The target was a lipoprotein SmpA/OmlA domain-containing protein from Rhodocyclales, possibly a single domain of it.

Target sequence: MIVVAMFALTACASHGTRFDMADVEAMQPGVTTYDEAVQKLGKPKAQNFAADGSKTVTWIYATALGARGTKIAFDKDGKMVRIMSKVE

Starting nanobody (VHH), numbered sequentially: QVQLQESGGGLVQPGGSLRLSCAASGRTSSRDQMSWFRQAPGKEREFVATALGFSGSTFYADSVQGRFTVSRDNAKNTVYLQMNSLKPEDTAVYYCAIDVFDVLAGFYEYWGQGTQVTVSS

A model of the two together, with the target as the first chain:
């Protein structure tokens, strides 16, 4: 039964840093900074930079049972503009 | 892939109403975010409204709050924008967008072709 246990361990592997969507929803436009978002959500999966210095940042946490993700916009000064997308 | 088909744009008088529709097809989910943006001549594209997938939660830009209503028919994978009390400032090309979630790559953004809304007396 080692093969079944090995598959179960692989299937339970997680990707990304665990974060709660409640922490995302508590963030305040114009107040929450990018650095504060990283402290709460962990290392982002991806960032897209605009020419004006603003960026959109994606966080993903995935397990065998499901996934959650969010995409958040930050202005050129690193202040949150809005939550662009969330999936849970 | 994902295709977006928009409809409902046109010319209206100030104070009038229009309803935009955007149907998404292809590899989409009822959990994918669908949003409306607009771009007036000489301006940058700006956010208008978003309909969260299954939950039905909505978000609006301050400039349209109380006048525009976004809604979603998950069975048809279609988002609507009801625009009431239209003002000349609402004149723009309106774009539908969908953010498709992929657990490995994140969000892929797809855009419609845009539909012209003109508010003029």
């Amino acid at each position: 039964m080692i093969v079944v246990a090995m598959f179960a361990l692989t299937a339970c592997a997680s990707h990304g840093t665990r974060f709660d969507m409640a922490d995302v929803e508590a963030m305040q436009p114009g107040v929450t900074t990018y650095d504060e978002a990283v402290q709460k959500l962990g290392k982002p999966k991806a960032q897209n930079f605009a020419a004006d210095g603003s960026k959109t940042v994606t966080w993903i946490y995935a397990t065998a049972l499901g996934a959650r993700g969010t995409k958040i916009a930050f202005d050129k000064d690193g202040k949150m503009v809005r939550i662009m997308s969330k999936v849970e | 892939q994902v295709q977006l088909q928009e409809s409902g744009g046109g010319l209206v008088q100030p104070g009038g109403s229009l309803r935009l529709s955007c149907a998404a097809s292809g590899r989409t989910s009822s959990r994918d975010q669908m949003s409306w943006f607009r771009q007036a001549p000489g301006k940058e594209r700006e956010f208008v409204a978003t309909a969260l997938g299954f939950s039905g939660s909505t978000f609006y830009a301050d400039s349209v709050q109380g006048r525009f209503t976004v809604s979603r028919d998950n069975a048809k994978n279609t988002v609507y924008l009801q625009m009431n009390s239209l003002k000349p400032e609402d004149t723009a090309v309106y774009y539908c967008a969908i953010d498709v979630f992929d657990v490995l790559a994140g969000f892929y953004e797809y855009w419609g072709q845009g539909t012209q809304v003109t508010v003029s007396s």

All structures and binding effects described here were computed rather than measured, and the predictions may be mistaken.

## Step 1: positions 103 and 107

V103->I/F107->Y appeared to impair predicted binding. These CDR3 substitutions added a methylene group and a hydroxyl, respectively. Neither the starting design nor the variant could be placed reliably on the target, so contacts offered no explanation. The starting design remained the reference.

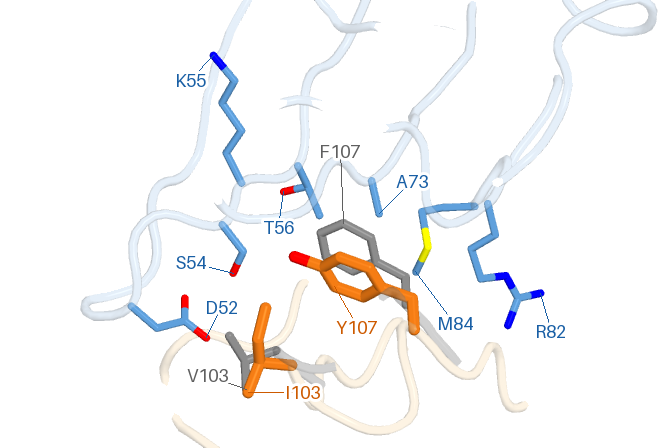
F107->Y and V103->I near target T56, R82 and M84, with the old binder laid onto the new pose, old side chains gray, new ones orange and target residues blue. These views use one predicted model apiece and draw its polar contacts as dashes; the text follows the consensus of the predictions, so the two can differ.

## Step 2: positions 31, 32, 52 and 108

The R31->S/D32->A/L52->Y/Y108->R variant was predicted to bind far better and became the reference. A well-defined complex emerged, in which Y52 of CDR2 lay against target I83 and K86 and hydrogen-bonded to the I83 backbone. Tyrosine suits an exposed strand, offering a flat ring for side chains and a hydroxyl for the main chain. S31 in CDR1 only grazed target K86 and V87, while A32 and CDR3's R108 made no lasting contact. Y52 was thus a plausible contributor, though its effect was not isolated.

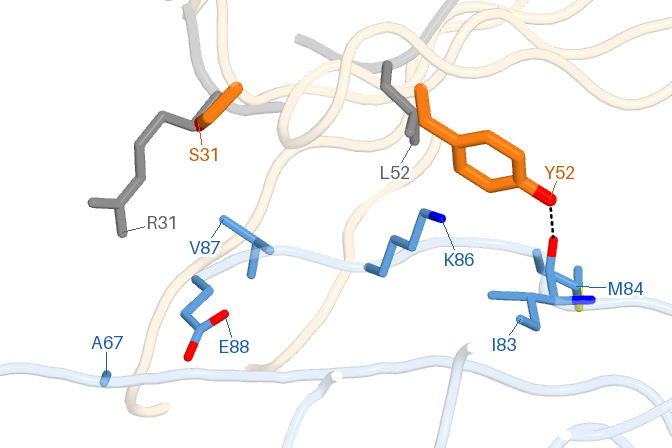
L52->Y and R31->S with target I83, M84, K86 and V87.

## Step 3: positions 57 and 107

Were S57->T/F107->M adopted, binding would probably be severely compromised. In the reference, S57 of CDR2 hydrogen-bonded to target K86, and F107 covered target T58, G69, T70, K71, S85 and V87. The variant had no dependable binding mode. A flexible methionine may have filled this broad patch less well than a ring, although the branched threonine could also have interfered.

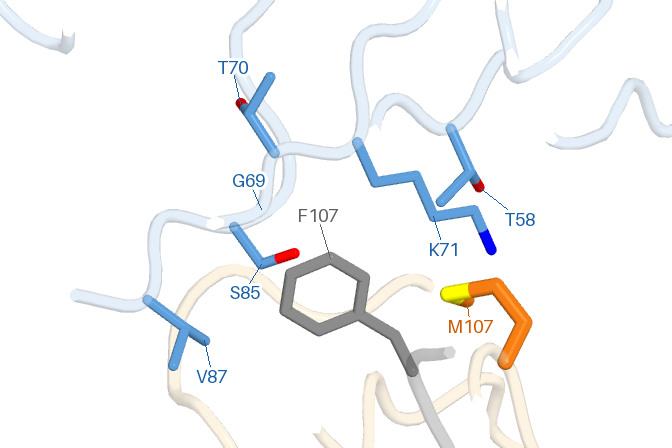
F107->M with target T58, G69, T70, K71, S85 and V87.

## Step 4: positions 54 and 104

F54->K/L104->R appeared to leave predicted binding about the same, and the reference was retained. F54 in CDR2 had rested on target E88, and the backbone of L104 in CDR3 had hydrogen-bonded to target K45. Neither new residue engaged the target consistently, and the bond from binder S57 to target K86 also lapsed. These contacts therefore seemed dispensable.

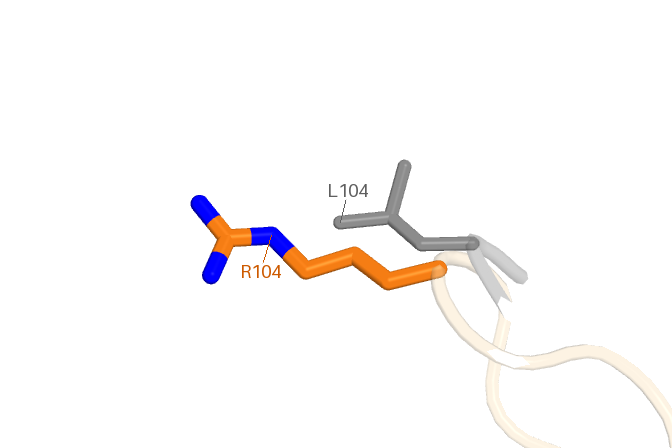
L104->R, with no target residue close enough to be drawn.

## Step 5: positions 54 and 57

The F54->Y/S57->D variant was kept as the new reference, being predicted to bind better. Y54 extended the old contact with target E88 to K86 and V87 and added a hydrogen bond to E88. D57 replaced serine's hydrogen bond to target K86 with a salt bridge, at the price of lying near the similarly charged target E25. Binder S55 also bonded to that lysine, while binder Q33 ceased to lean on it. The added polar pairing plausibly outweighed the repulsion.

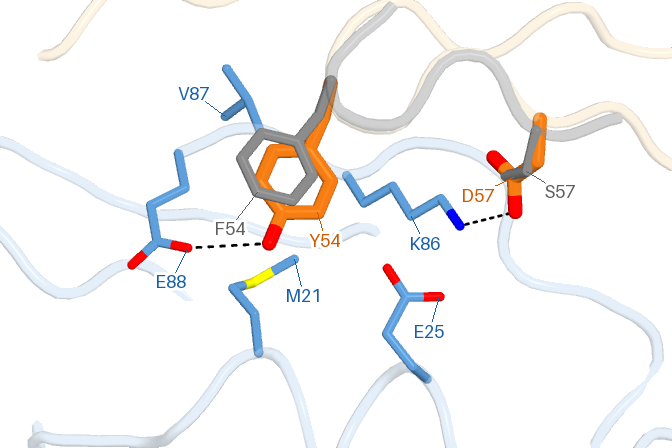
F54->Y and S57->D with target E25, K86, V87 and E88.

## Step 6: positions 52 and 57

With Y52->L/D57->S, binding would probably be greatly weakened. Restoring these starting residues left the model unable to settle on a complex. Leucine could not supply tyrosine's hydrogen bond to the target I83 backbone, and serine could not form a salt bridge with target K86, so CDR2 had presumably lost its hold on this strand.

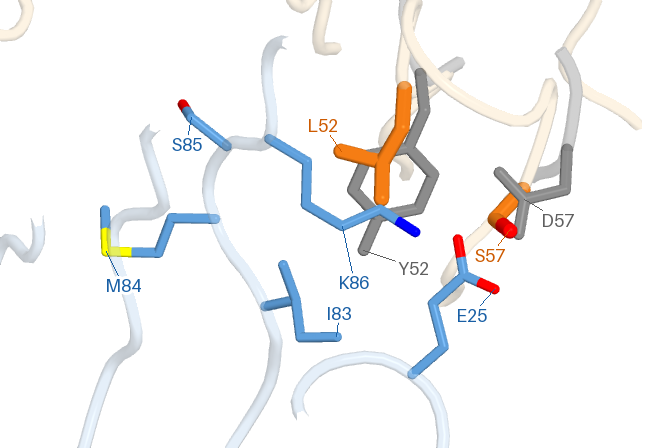
Y52->L and D57->S with target E25, I83 and K86.

## Step 7: positions 101 and 103

F101->K/V103->M appeared to impair predicted binding severely. In CDR3, F101 had sat against target I60, A67 and V87, whereas V103 had only brushed target A62 and A67. No reliable pose remained. Placing a charge on a nonpolar patch was the likelier cause, though the longer methionine could not be excluded.

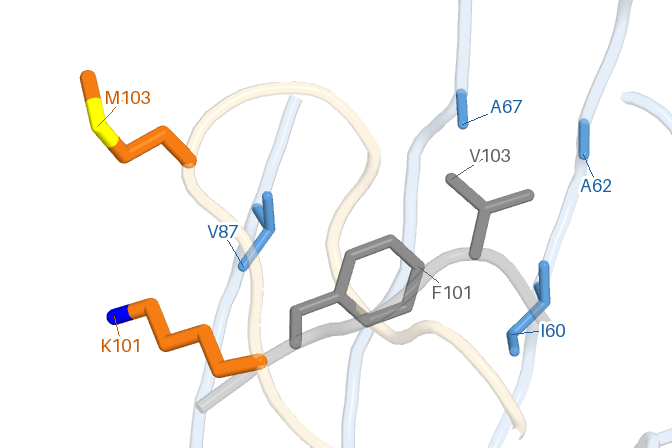
F101->K and V103->M with target I60, A62, A67 and V87.

## Step 8: positions 50 and 101

The T50->Q/F101->T variant was dropped, with far worse predicted binding and no convincing placement on the target. T50 in CDR2 had been in marginal contact with target R82 and M84, where glutamine may have been too long. Threonine at 101 was probably too small and polar to cover the surface that phenylalanine had occupied.

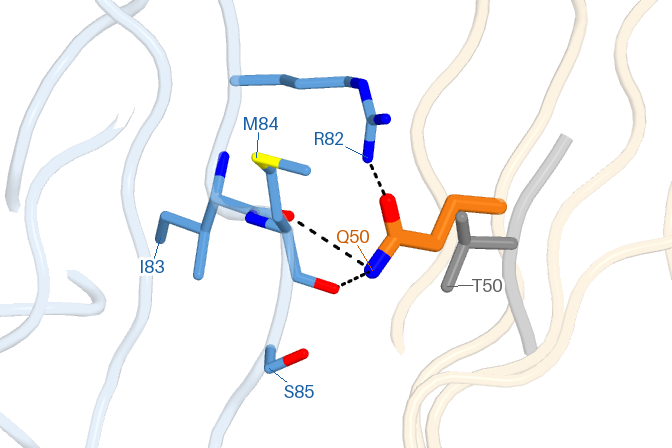
T50->Q with target R82, I83, M84 and S85.

## Step 9: positions 99 and 101

If D99->T/F101->M were introduced, binding would probably suffer greatly. D99 in CDR3 had formed a salt bridge with target K71 and a hydrogen bond with target S85, whereas T99 merely skimmed S85 and V87. M101 still reached target A67 and V87 but not I60. Binder E109 also lost its salt bridge to target K71, and binder Y54 its bond to target E88. New bonds from binder S31 and Q33 to the target backbone apparently could not offset the lost charge pairing and reduced nonpolar cover.

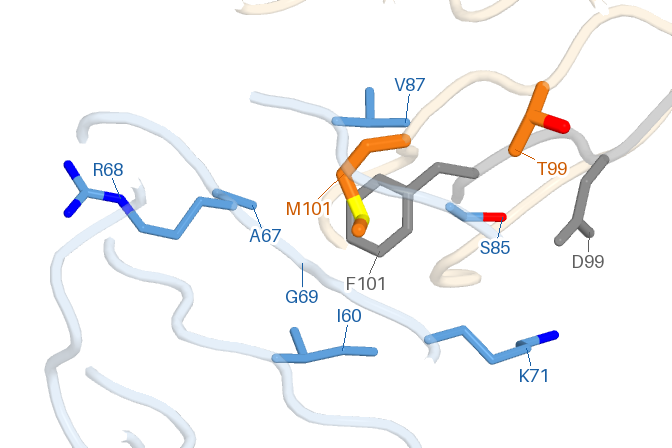
F101->M and D99->T with target I60, A67, K71, S85 and V87.

## Step 10: positions 52, 54, 57 and 103

Y52->D/Y54->S/D57->Y/V103->M appeared to reduce predicted binding sharply. Positions 52 and 57 in effect traded roles: D52 paired with target K86, while Y57 lay against target I83 and bonded to its backbone. S54 disengaged, M103 met target G66, and binder Q33 shifted its backbone bonding from target K86 to I83 and M84. Since similar interactions survived, the contacts did not readily explain the size of the loss, and their geometry may have mattered.

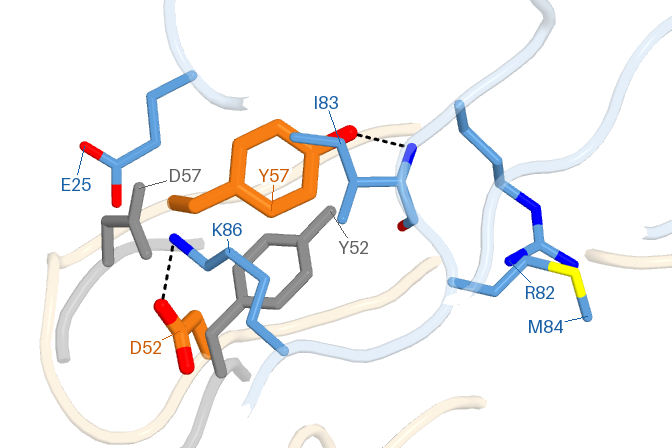
Y52->D and D57->Y with target E25, I83 and K86.

## Step 11: positions 52 and 107

The Y52->D/F107->Y variant was predicted to bind far worse and was set aside. Its position on the target was uncertain. Aspartate removed the ring beside target I83 and added a negative charge near binder D57, while the new hydroxyl at 107 may have fitted poorly in the closely contacted patch around target G69 and T70. Either could have been responsible.

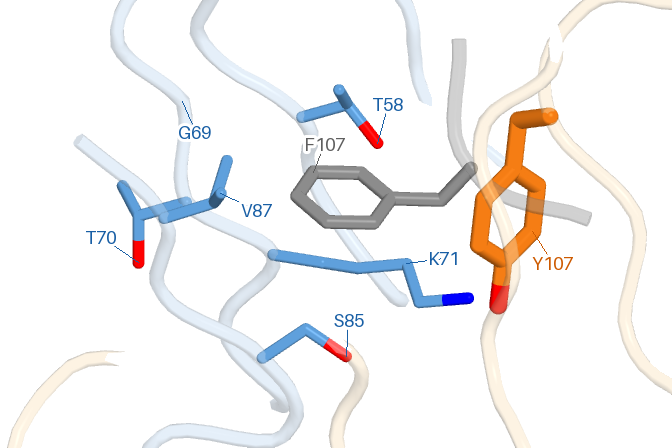
F107->Y with target T58, G69, T70, K71, S85 and V87, the variant laid onto the earlier design's pose.

## Step 12: positions 31 and 52

Were S31->R/Y52->L made, binding would probably be heavily compromised. As in step 6, a return to leucine at 52 came with the loss of a defined complex, strengthening the inference that the tyrosine's grip on target I83 mattered. Arginine at 31 could also have been repelled by target K86, which serine had lightly touched.

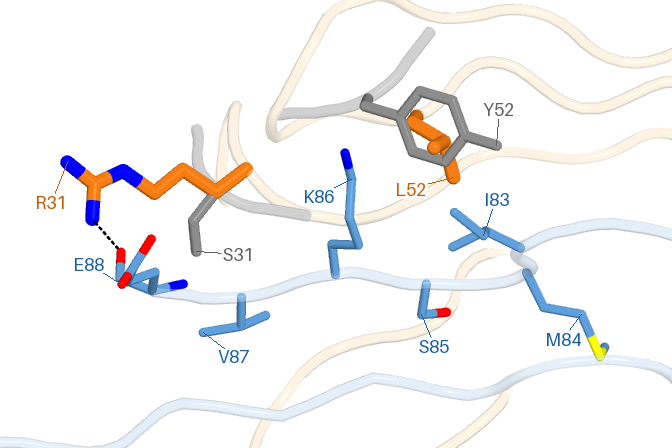
Y52->L and S31->R with target I83, K86, V87 and E88.

## Step 13: positions 32, 54, 57 and 101

A32->Y/Y54->K/D57->S/F101->L appeared to impair predicted binding, though less drastically. Y32 gained contact with target V87, but K54 disengaged, S57 gave up the salt bridge to target K86, and binder S55 lost its bond to that lysine. L101 retained target I60 and V87 while losing A67. Leucine may have partly replaced the ring, with added contacts from binder Q33, D99 and V103 cushioning the loss.

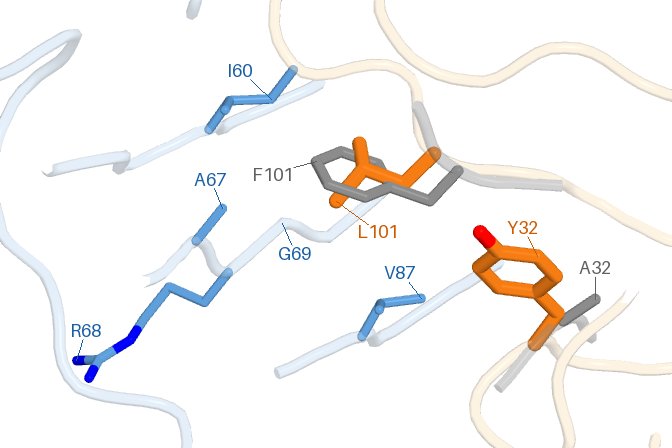
F101->L and A32->Y with target I60, A67 and V87.

## Step 14: positions 33 and 54

The Q33->A/Y54->H variant was predicted to bind better and took over as the reference. A33 in CDR1 stayed against target S85 but lacked glutamine's hydrogen bond to the target K86 backbone. H54 kept none of tyrosine's contacts, and the bond from binder S55 to target K86 disappeared. However, binder D99 now pressed against target S85, and binder F101 reached target G69. The smaller residue at 33 may have let CDR3 settle closer, although the contacts only partly explained the gain.

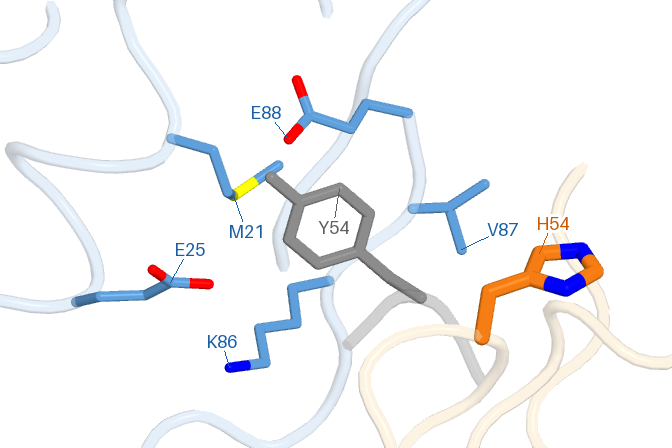
Y54->H with target K86, V87 and E88.

## Step 15: positions 55 and 59

With S55->D/F59->D, binding would probably be much poorer. In CDR2, S55 had only grazed target K86, whereas D55 formed a salt bridge with target R82, and binder D57 was no longer close to target E25. Yet D59 scarcely reached target R82, where F59 had lain against both R82 and P29. Aromatic rings pair well with proline and arginine, and this loss may have outweighed the electrostatic gains.

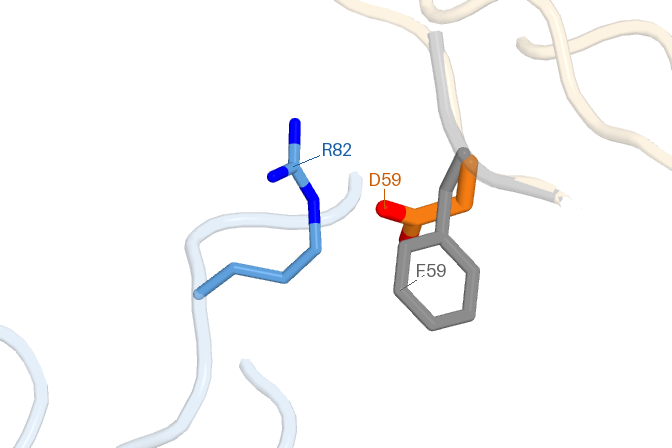
F59->D with target R82, the old binder laid onto the new pose.

## Step 16: positions 55 and 101

S55->I/F101->Y appeared to weaken predicted binding greatly, and no trustworthy pose was obtained. F101 had fitted against target I60, G69 and V87, where an added hydroxyl might have lacked room or a partner. Isoleucine at 55 also brought nonpolar bulk near target K86, so the cause remained unresolved.

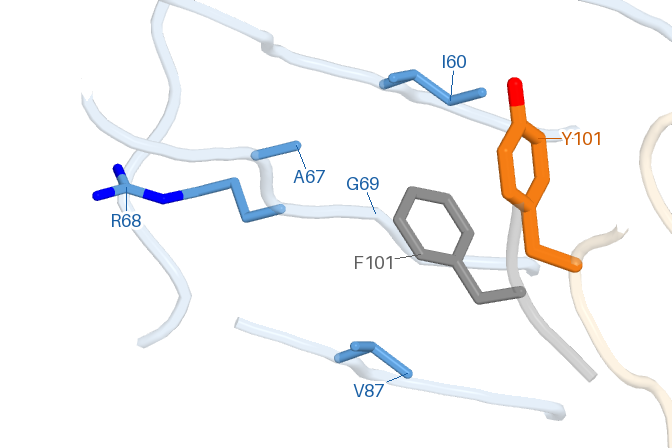
F101->Y with target I60, G69 and V87, the variant laid onto the earlier design's pose.

## Step 17: positions 99, 102, 106 and 107

The D99->S/D102->S/G106->A/F107->L variant was discarded, as it was predicted to bind far worse and lacked a settled pose. D102 and G106 had only brushed target I60. The likelier losses in CDR3 were the salt bridge from D99 to target K71 and the broad contact of the F107 ring, though replacing glycine could also have strained the loop.

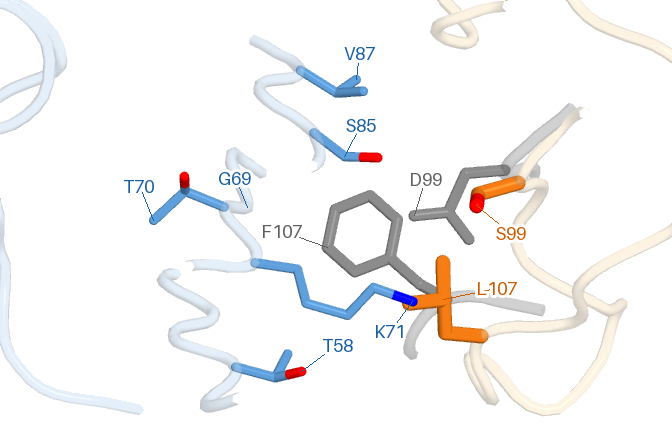
F107->L and D99->S with target T58, K71, S85 and V87, the variant laid onto the earlier design's pose.

## Step 18: positions 33 and 52

If A33->G/Y52->T were made, binding would probably decline steeply. Without alanine's methyl group, G33 made only faint contact with target M84 and S85. T52 still touched target I83 but lost the backbone hydrogen bond and the contact with target K86, presumably because it was too short. Binder F59 gained contact with target I83, but binder V103 left target A67 and binder E109 lost its salt bridge to target K71, suggesting a wider loosening.

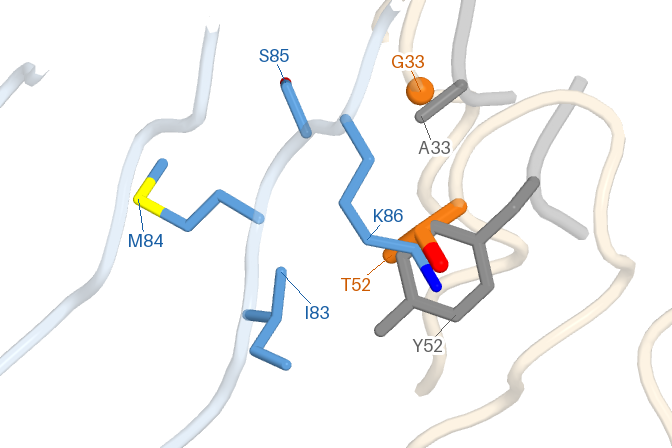
Y52->T and A33->G with target I83, M84, S85 and K86.

## The resulting design

The best design came from step 14 and carried R31->S/D32->A/Q33->A/L52->Y/F54->H/S57->D/Y108->R. It was predicted to bind far better than the starting nanobody, through a confidently modelled interface.

Final sequence: QVQLQESGGGLVQPGGSLRLSCAASGRTSSSAAMSWFRQAPGKEREFVATAYGHSGDTFYADSVQGRFTVSRDNAKNTVYLQMNSLKPEDTAVYYCAIDVFDVLAGFREYWGQGTQVTVSS

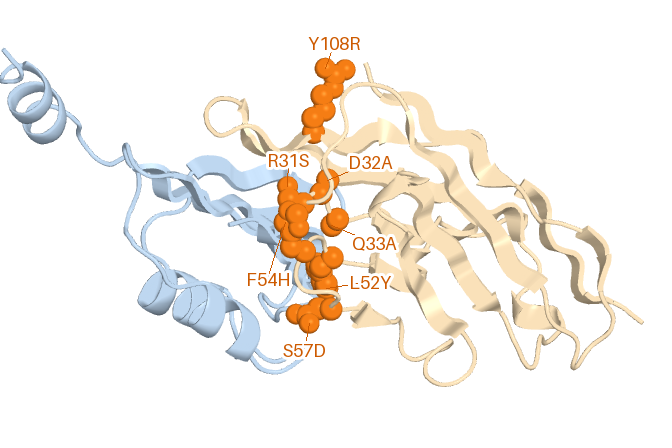
The whole final complex, with the target pale blue, the binder pale orange and side chains that differ from the start as orange spheres.

The predictions favored a binder that covered the target's strands with aromatic rings and paired acidic residues with its lysines, although every step combined substitutions and individual roles remained inferences. In CDR3, they favored phenylalanine at 101 against target I60, G69 and V87, and at 107 across the patch including target T58, T70 and K71. Binder D99 and E109 paired with target K71, and binder V103 met target A67. In CDR2, they favored tyrosine at 52 to bond to the target I83 backbone, aspartate at 57 opposite target K86, and phenylalanine at 59 against target P29 and R82. Framework residues F37 and F47 also lay against that arginine. Alanine at 33 suited target S85, while positions 54 and 104 seemed not to need direct contact.

The predictions argued against removing the charge at 99, shortening Y52, exchanging the residues at 52 and 57, or giving up the ring at 59 for an acid. Above all, they favored leaving F101 and F107 intact, since every variant that replaced either, even with tyrosine, was predicted to bind worse.